# Fitting a helical minibinder to a bacterial inorganic pyrophosphatase

A surface built from strands and loops poses a mixed chemical problem. Its exposed backbone needs hydrogen-bond partners, its nonpolar side chains need cover, and its charges need compensation when water is displaced. Here a 64-residue helical minibinder faced such a site on a bacterial inorganic pyrophosphatase. All structures were computer-generated, and the binding effects were predicted from them, not measured.

Target sequence: MAVTMIVEIPKGSSNKYEMDHDSGAIFLNRTLFTATRYPADYGFIPDTLADDGDPLDALALVSEPTFPGCRIHIRPIGVFLMEDQGRSDHKILGVPVADPLWSGASDLDAVPAHLLRELEHFFAVYKDLEDAKTATIGWRPVEEAEATIARAIAAAGS

Starting binder: SPPTPEDREELENFRNFMQYYMQMFAQDPALLRGEGPQAREFLRNFLRFLRHFLGWFERLRRRQ

Predicted structure:
């Protein structure tokens, strides 16, 4: 199963970019207050609606960073569950469909354990200096990621 | 012949690529000069994508 992701924040960035969904324009929102950098390309799956009223968040395990607004075709392999200020916050983890380094990857077992820990740690701490609290729950398998995407697509079509 | 949906998607990628890099170079001219390892990496990524898009445009031209 493949979906389109639109990148907002490239791997390695401390700058948080956001897309204005009405215009399609990318704007610098803020710099992270911590010294941390995004460990993967981060953005959203268009034409979805998550529980927080925004499109569903996604991460792409790219070898090299892309750029804000880049559309990447990803294969979902898992979902990261967390709470952001008391609200459920799900992040789809995918690999680029066209990346031969990931050609056999179908689930979280394909991802080095240290990278999954790096991702989890990043989201546990990335808002600490912004007076916003996050609470990580953990990783869930690809079947739950696919169900999450399906629900978000259906919610956007209502 | 009219562009395919895939061509339209790639044109949008090219537009966003150019917009991002032109904005960054305008805000920080030292990136253009390649001063320091971060600026050199930034330029390398710019050139990598520029080569990708040039290749894509060449393939598009050949389909004419």
């Amino acid at each position: 199963m493949a979906v389109t992701m639109i990148v907002e924040i490239p791997k390695g960035s401390s700058n948080k970019y956001e897309m204005d969904h009405d215009s399609g324009a990318i704007f610098l929102n803020r710099t992270l207050f911590t010294a941390t950098r995004y460990p993967a390309d981060y953005g959203f799956i268009p034409d979805t609606l998550a529980d927080d009223g925004d499109p569903l968040d996604a991460l792409a395990l790219v070898s090299e960073p892309t750029f804000p607004g880049c559309r990447i075709h990803i294969r979902p392999i898992g979902v990261f569950l967390m709470e952001d200020q008391g609200r459920s916050d799900h992040k789809i983890l995918g690999v680029p469909v066209a990346d031969p380094l990931w050609s056999g990857a179908s689930d979280l077992d394909a991802v080095p354990a240290h990278l999954l820990r790096e991702l989890e740690h990043f989201f546990a701490v990335y808002k600490d200096l912004e007076d916003a609290k996050t609470a990580t729950i953990g990783w869930r398998p690809v079947e739950e990621a696919e169900a999450t995407i399906a629900r978000a697509i259906a919610a956007a079509g209502s | 012949s009219p562009p395919t949906p895939e061509d339209r998607e790639e044109l949008e990628n090219f537009r966003n690529f150019m917009q991002y890099y032109m904005q960054m170079f305008a805000q920080d001219p030292a990136l253009l000069r390649g001063e320091g390892p971060q600026a050199r990496e930034f330029l390398r990524n710019f050139l990598r994508f520029l080569r990708h898009f040039l290749g894509w445009f060449e393939r598009l031209r050949r389909r004419q």

At the start, binder helix 1 lay against the target from Phe67 to His73 and also reached Tyr17, while helix 3 met Glu64 through Phe67. Each variant was made from the template, meaning the best design up to that point, and compared with it.

## 1. E9H and Y20W

The E9H/Y20W variant was predicted to form a far tighter complex than the starting template. Binder Glu9 had hydrogen-bonded to target His73. His9 bonded to the Arg71 backbone instead, still lying against both residues. Binder Trp20 kept the tyrosine's contacts with target Tyr17 and Pro68 but exchanged Phe67 for Ile26.

Elsewhere, binder Glu6, Glu12 and Tyr21 picked up target His73, Arg71 and Phe67, respectively, while binder Arg44 lost its salt bridge to Glu64. A backbone bond and a broader ring may both have helped, but their effects were not separated. This variant became the template.

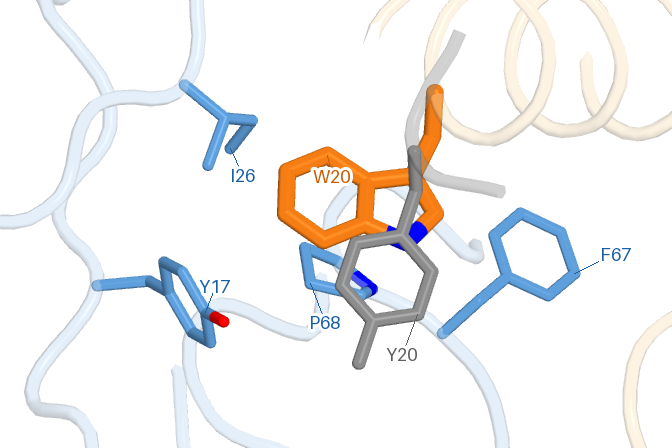
Y20W beside target Tyr17, Ile26, Phe67 and Pro68, with the old side chain gray, the new one orange and target residues blue. These views use one predicted model apiece and draw its polar contacts as dashes; the text counts only contacts that most of the models share.

## 2. E6D and R48Y

After E6D and R48Y, the binder was predicted to hold the target far more loosely. Binder Glu6 had bonded to target His73, while Arg48 had rested on target Glu64 and bonded to the Pro65 backbone. Neither replacement made a lasting contact, and binder Asn45 lost its bond to the target's Thr66 backbone. Aspartate may have been too short and tyrosine too rigid. The template was kept.

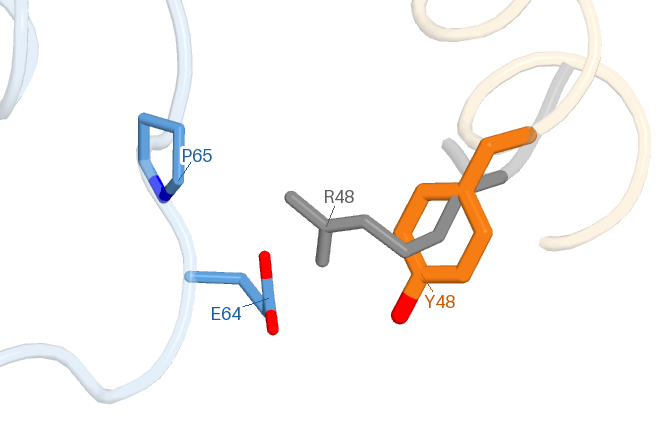
R48Y beside target Glu64 and Pro65.

## 3. N45Y and F49E

For N45Y with F49E, the computed verdict was destabilizing for binding. Binder Tyr45 traded the bond to the target's Thr66 backbone for packing against Phe67. Binder Phe49 had covered both residues, whereas Glu49 met only Phe67, and the pose shifted. A carboxylate against a nonpolar ring was a plausible cost, though not an isolated one. Neither mutation was retained.

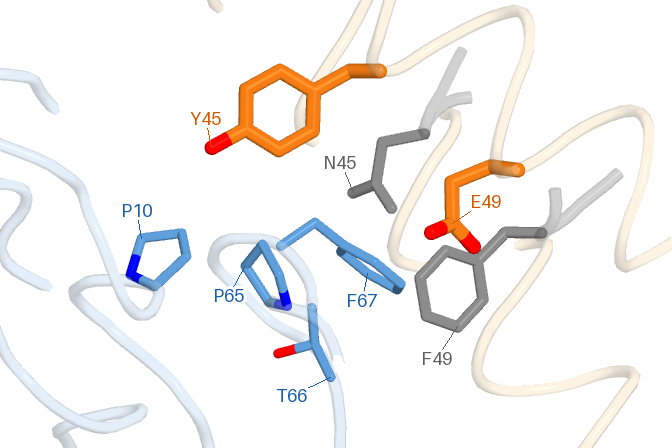
N45Y and F49E near target Pro10, Pro65, Thr66 and Phe67.

## 4. H9S and E12D

Per the model, H9S with E12D probably lowered affinity sharply. Binder Ser9 hydrogen-bonded to target His73 but gave up histidine's packing and its bond to the Arg71 backbone. Binder Asp12 only grazed Arg71, where Glu12 had lain against it. Both shorter side chains seemed to lack the reach for this strand, and the template stood.

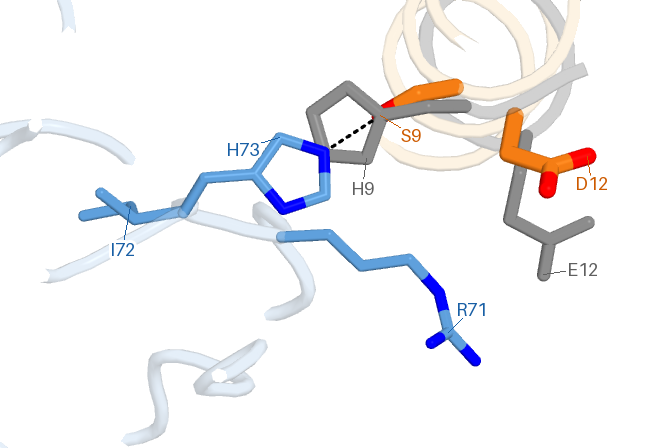
H9S and E12D beside target Arg71, Ile72 and His73.

## 5. E6V and F17L

The E6V/F17L variant's predicted affinity decreased greatly. In the template, binder Glu6 bonded to target His73 and binder Phe17 pressed against target Phe67. Valine cannot form that bond, and leucine has no aromatic face. The variant could not be placed reliably, however, so its contacts were unknown. It was set aside.

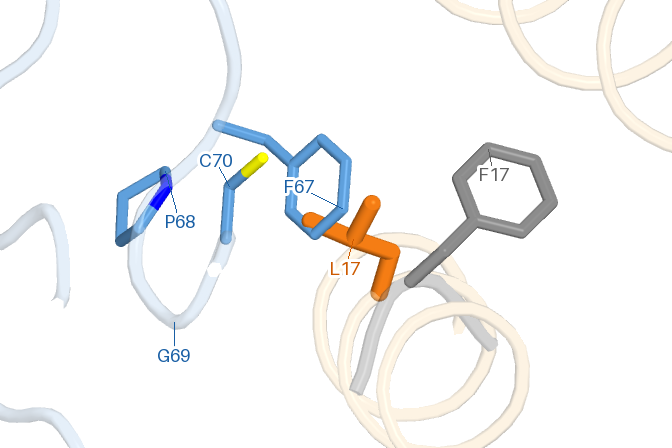
F17L laid onto the earlier design's pose, near target Phe67, Pro68, Gly69 and Cys70.

## 6. E12P and F17H

In short, E12P with F17H was expected to bind much worse. Binder Glu12 and Phe17 had contacted target Arg71 and Phe67, respectively, and no trustworthy pose emerged without them. Proline may have disrupted helix 1, and histidine may have been too polar for Phe67. The template remained.

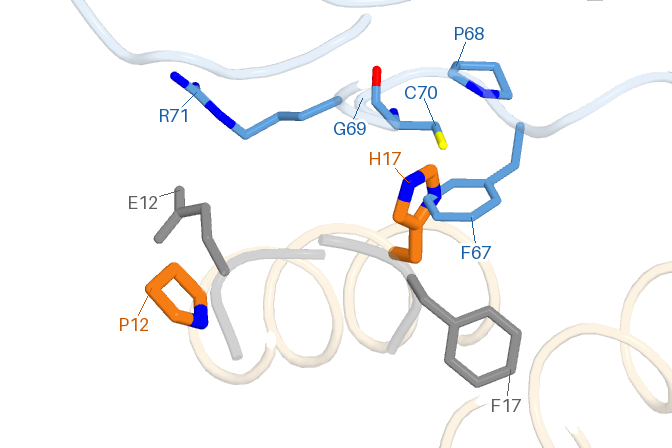
F17H and E12P laid onto the earlier design's pose, beside target Phe67 through Arg71.

## 7. H9F and N13Q

The complex with the H9F/N13Q variant was modelled as less tight than the template's. Binder Phe9 still covered target Arg71 and His73, but its ring could not hydrogen-bond to the Arg71 backbone. Binder Gln13 preserved asparagine's contacts with Arg71 and added Cys70. The extra packing perhaps failed to offset the lost hydrogen bonding, and neither mutation was kept.

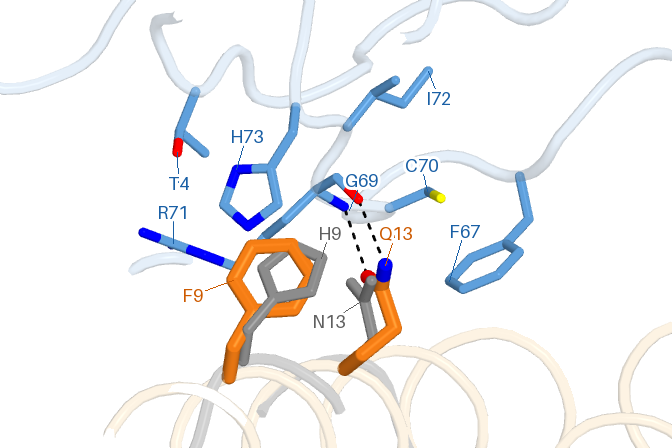
N13Q and H9F near target Cys70, Arg71 and His73.

## 8. H9M and N16E

After H9M and N16E, the binder's predicted hold was far looser. Binder His9 and Asn16 had bonded to the target backbone at Arg71 and Gly69. Neither new side chain normally donates a hydrogen bond, a possible explanation that the uncertain pose left unconfirmed. The template was unchanged.

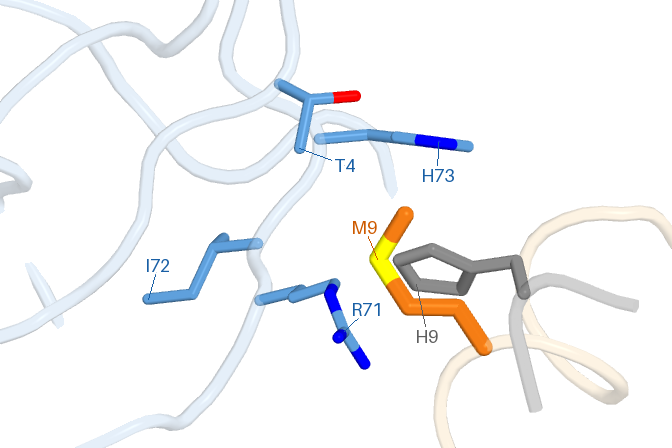
H9M near target Thr4, Arg71, Ile72 and His73.

## 9. E6P and F17H

The computed verdict on E6P with F17H was strongly destabilizing for binding. Proline removed the binder carboxylate that had bonded to target His73, and histidine replaced the ring facing target Phe67. No dependable pose was found. The same result in variant 6 cast suspicion on the shared F17H without isolating it. Both mutations were dropped.

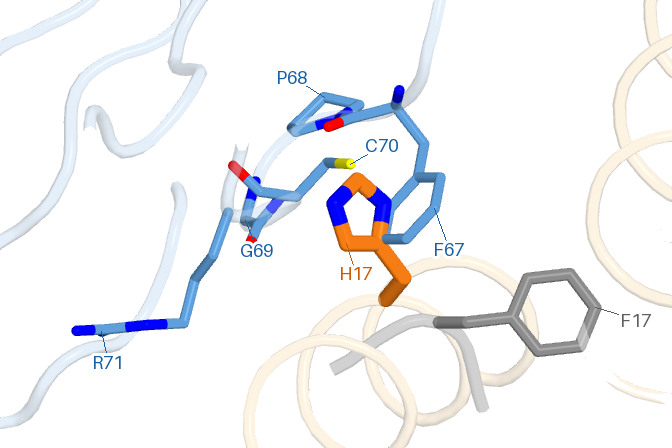
F17H laid onto the earlier design's pose, beside target Phe67 through Arg71.

## 10. H9L and Q38M

According to the model, H9L with Q38M probably lowered affinity. Binder Leu9, like Phe9 earlier, lay against target Arg71 and His73 without the backbone bond. Binder Gln38 had only brushed target Arg37, and Met38 found no stable partner. This again suggested that nonpolar bulk could not replace histidine at position 9. The template stayed.

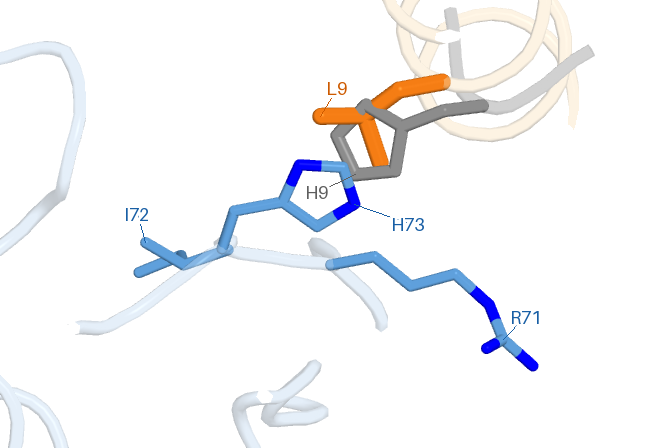
H9L beside target Arg71, Ile72 and His73.

## 11. E6L and F17Q

The E6L/F17Q variant's computed affinity fell steeply. Binder Leu6 had no means of hydrogen-bonding to target His73, and Gln17 offered a polar amide where a ring had met target Phe67. Poorer nonpolar cover was a reasonable guess, but the placement was too uncertain to tell. The variant was discarded.

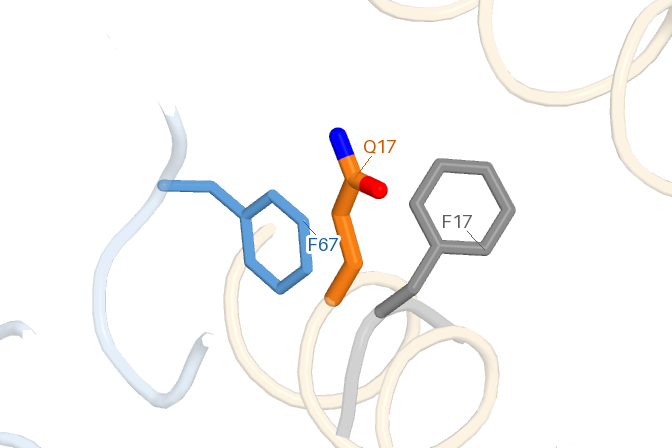
F17Q beside target Phe67.

## 12. F17M and R48K

Put briefly, the prediction for F17M with R48K was much worse binding. Binder Phe17 had contacted target Phe67, and Arg48 had engaged target Glu64 and Pro65. The replacements conserved hydrophobicity and charge, yet gave no reliable pose, hinting that shape mattered at one or both positions. The template was retained.

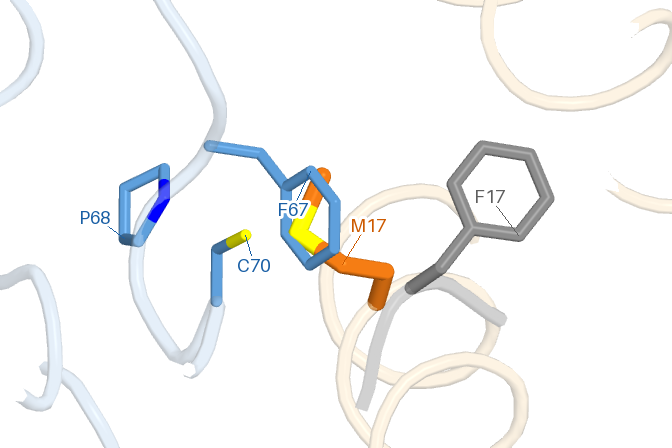
F17M laid onto the earlier design's pose, near target Phe67, Pro68 and Cys70.

## 13. R48M and F49L

The R48M/F49L variant was predicted to form a looser complex than the template. Binder Met48 stayed against target Glu64 but lost the bond to the Pro65 backbone. Binder Leu49 still met target Thr66 and Phe67, with a smaller side chain. New salt bridges, from binder Glu12 to target Arg71 and binder Glu41 to target Arg37, apparently did not compensate. Neither mutation went forward.

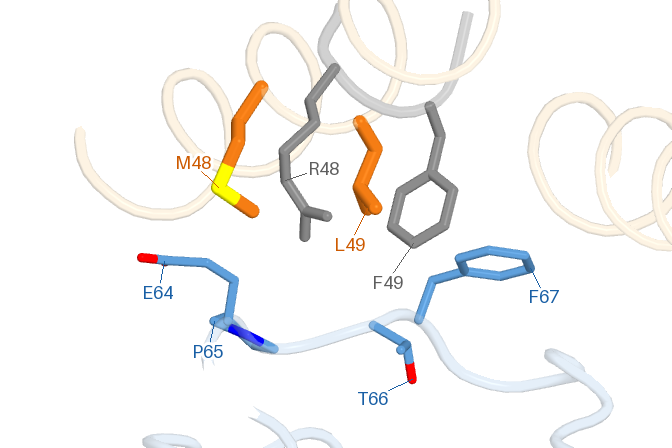
F49L and R48M beside target Glu64 through Phe67.

## 14. N16Q and F17W

After N16Q and F17W, the binder was expected to grip the target far more weakly. Binder Asn16 had bonded to the target's Gly69 backbone, next to the contact between binder Phe17 and target Phe67. Enlarging both neighbours may have crowded this loop, although there was no credible pose to show it. The template stood.

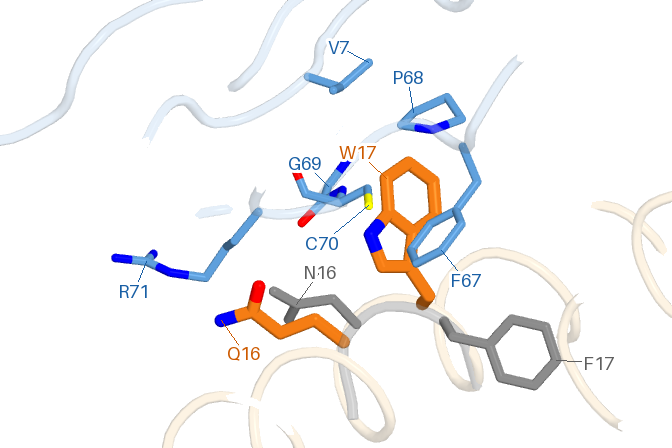
F17W and N16Q laid onto the earlier design's pose, near target Val7 and Phe67 through Arg71.

## 15. Q38E and N45I

For Q38E with N45I, the computed verdict was stabilizing for binding. Where binder Gln38 had scarcely reached target Arg37, Glu38 formed a salt bridge with target Arg30, leaned on Leu28 and bonded through its own backbone to Asn15. Binder Ile45 exchanged the bond to the target's Thr66 backbone for nonpolar contact with Phe67.

The pose shifted, giving binder Glu12 a salt bridge to target Arg71 and bringing binder Asn13 against Phe67 and Cys70. Binder Glu6 lost its bond to His73, Tyr21 left Phe67 and Arg48 left Glu64, so those contacts appeared dispensable. Charge pairing and hydrophobic cover could both have contributed. This variant became the template.

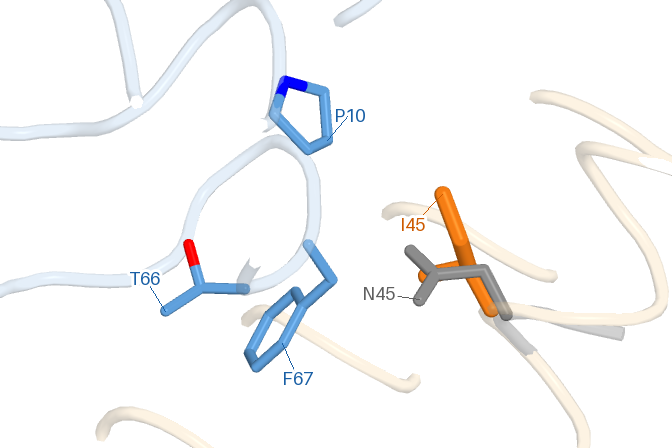
N45I near target Pro10, Thr66 and Phe67, with the old binder laid onto the new pose.

## 16. Q23F and E38Y

Per the model, Q23F with E38Y probably reduced affinity. Binder Gln23 had touched target Ala25 and bonded to the Ile26 backbone, whereas Phe23 simply rested against target Ile26 and Phe27. Binder Tyr38 kept the bond to target Asn15 and contacted Arg30 and Phe33, but lost the salt bridge. Aromatic packing seemed a poor exchange for these polar interactions, and the template was kept.

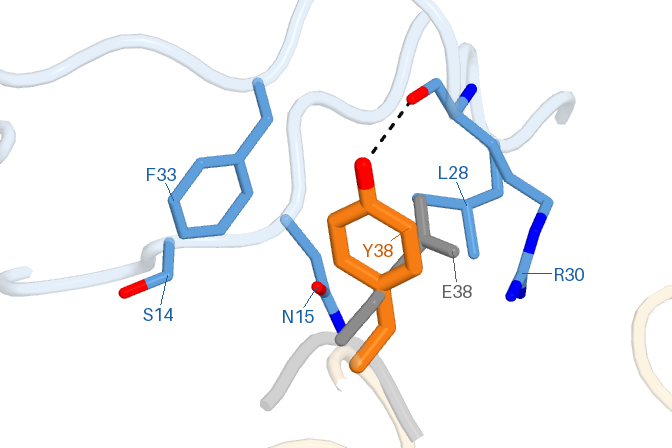
E38Y near target Asn15, Leu28, Arg30 and Phe33.

## 17. N13Q and E41A

The N13Q/E41A variant's predicted affinity decreased. Binder Glu41 had hydrogen-bonded to target Ser13 and the backbone of Ser14 and Asn15, while pairing with Arg37. Ala41 merely skimmed Asn15. Binder Gln13 held on to target Arg71 but left Phe67 and Cys70, and binder His9 lost its contacts too. Losses on either helix could have explained the result. Neither mutation was adopted.

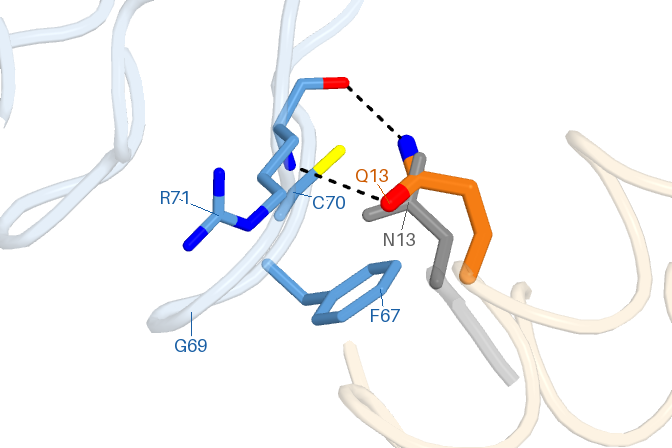
N13Q near target Phe67, Gly69, Cys70 and Arg71.

## 18. L31M and R48Q

In brief, L31M with R48Q was predicted to bind much worse. Binder position 31 stayed peripheral, moving from a faint contact with target Arg30 to one with Leu28. Binder Gln48 lost arginine's bond to the target's Pro65 backbone. Binder Trp20 and Asp28 also stopped packing against target Ile26 and Arg30, respectively. These changes did not clearly explain so large a drop. The template remained.

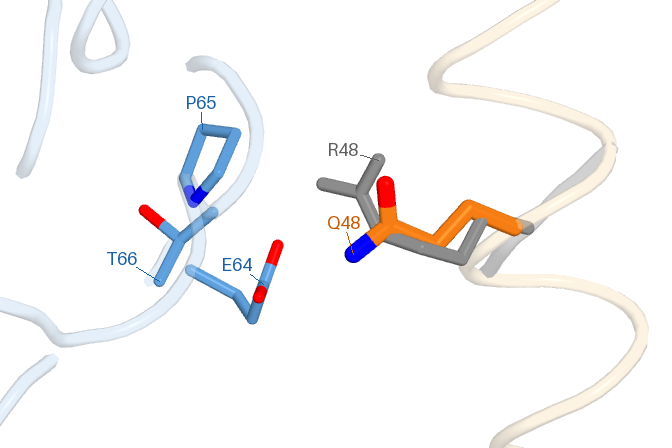
R48Q beside target Glu64, Pro65 and Thr66.

## What the predictions favored

The best design was variant 15, which carried E9H, Y20W, Q38E and N45I. It had a confidently modelled interface and was predicted to bind far better than the starting binder.

Final binder: SPPTPEDRHELENFRNFMQWYMQMFAQDPALLRGEGPEAREFLRIFLRFLRHFLGWFERLRRRQ

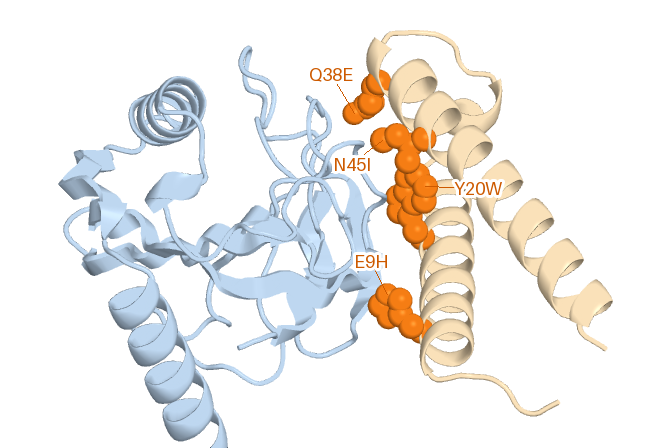
The final complex, with the target pale blue, the binder pale orange and side chains that differ from the start as orange spheres.

The predictions favored nonpolar cover around target Phe67, supplied by binder Phe17, Trp20, Ile45, Phe49 and Phe53. Binder Trp20 and Met24 extended that cover to target Tyr17 and Ile26.

Around this core, they favored side chains able to hydrogen-bond to the target backbone: binder His9 and Asn13 to Arg71, Asn16 to Gly69, Gln23 to Ile26, Gln27 to Leu28 and Arg48 to Pro65. Acidic binder residues matched the target's arginines, with Glu12 at Arg71, Asp28 and Glu38 at Arg30, and Glu41 at Arg37.

The clearest change to avoid was replacing binder Phe17, since every such variant lacked a reliable pose. The predictions also disfavored variants that replaced Asn16 or Arg48, put a small or nonpolar residue at 9, lengthened Asn13, shrank or charged Phe49, or removed the acids at 38 and 41. Because mutations always came in pairs, each preference remained an inference, strongest where it recurred with different partners.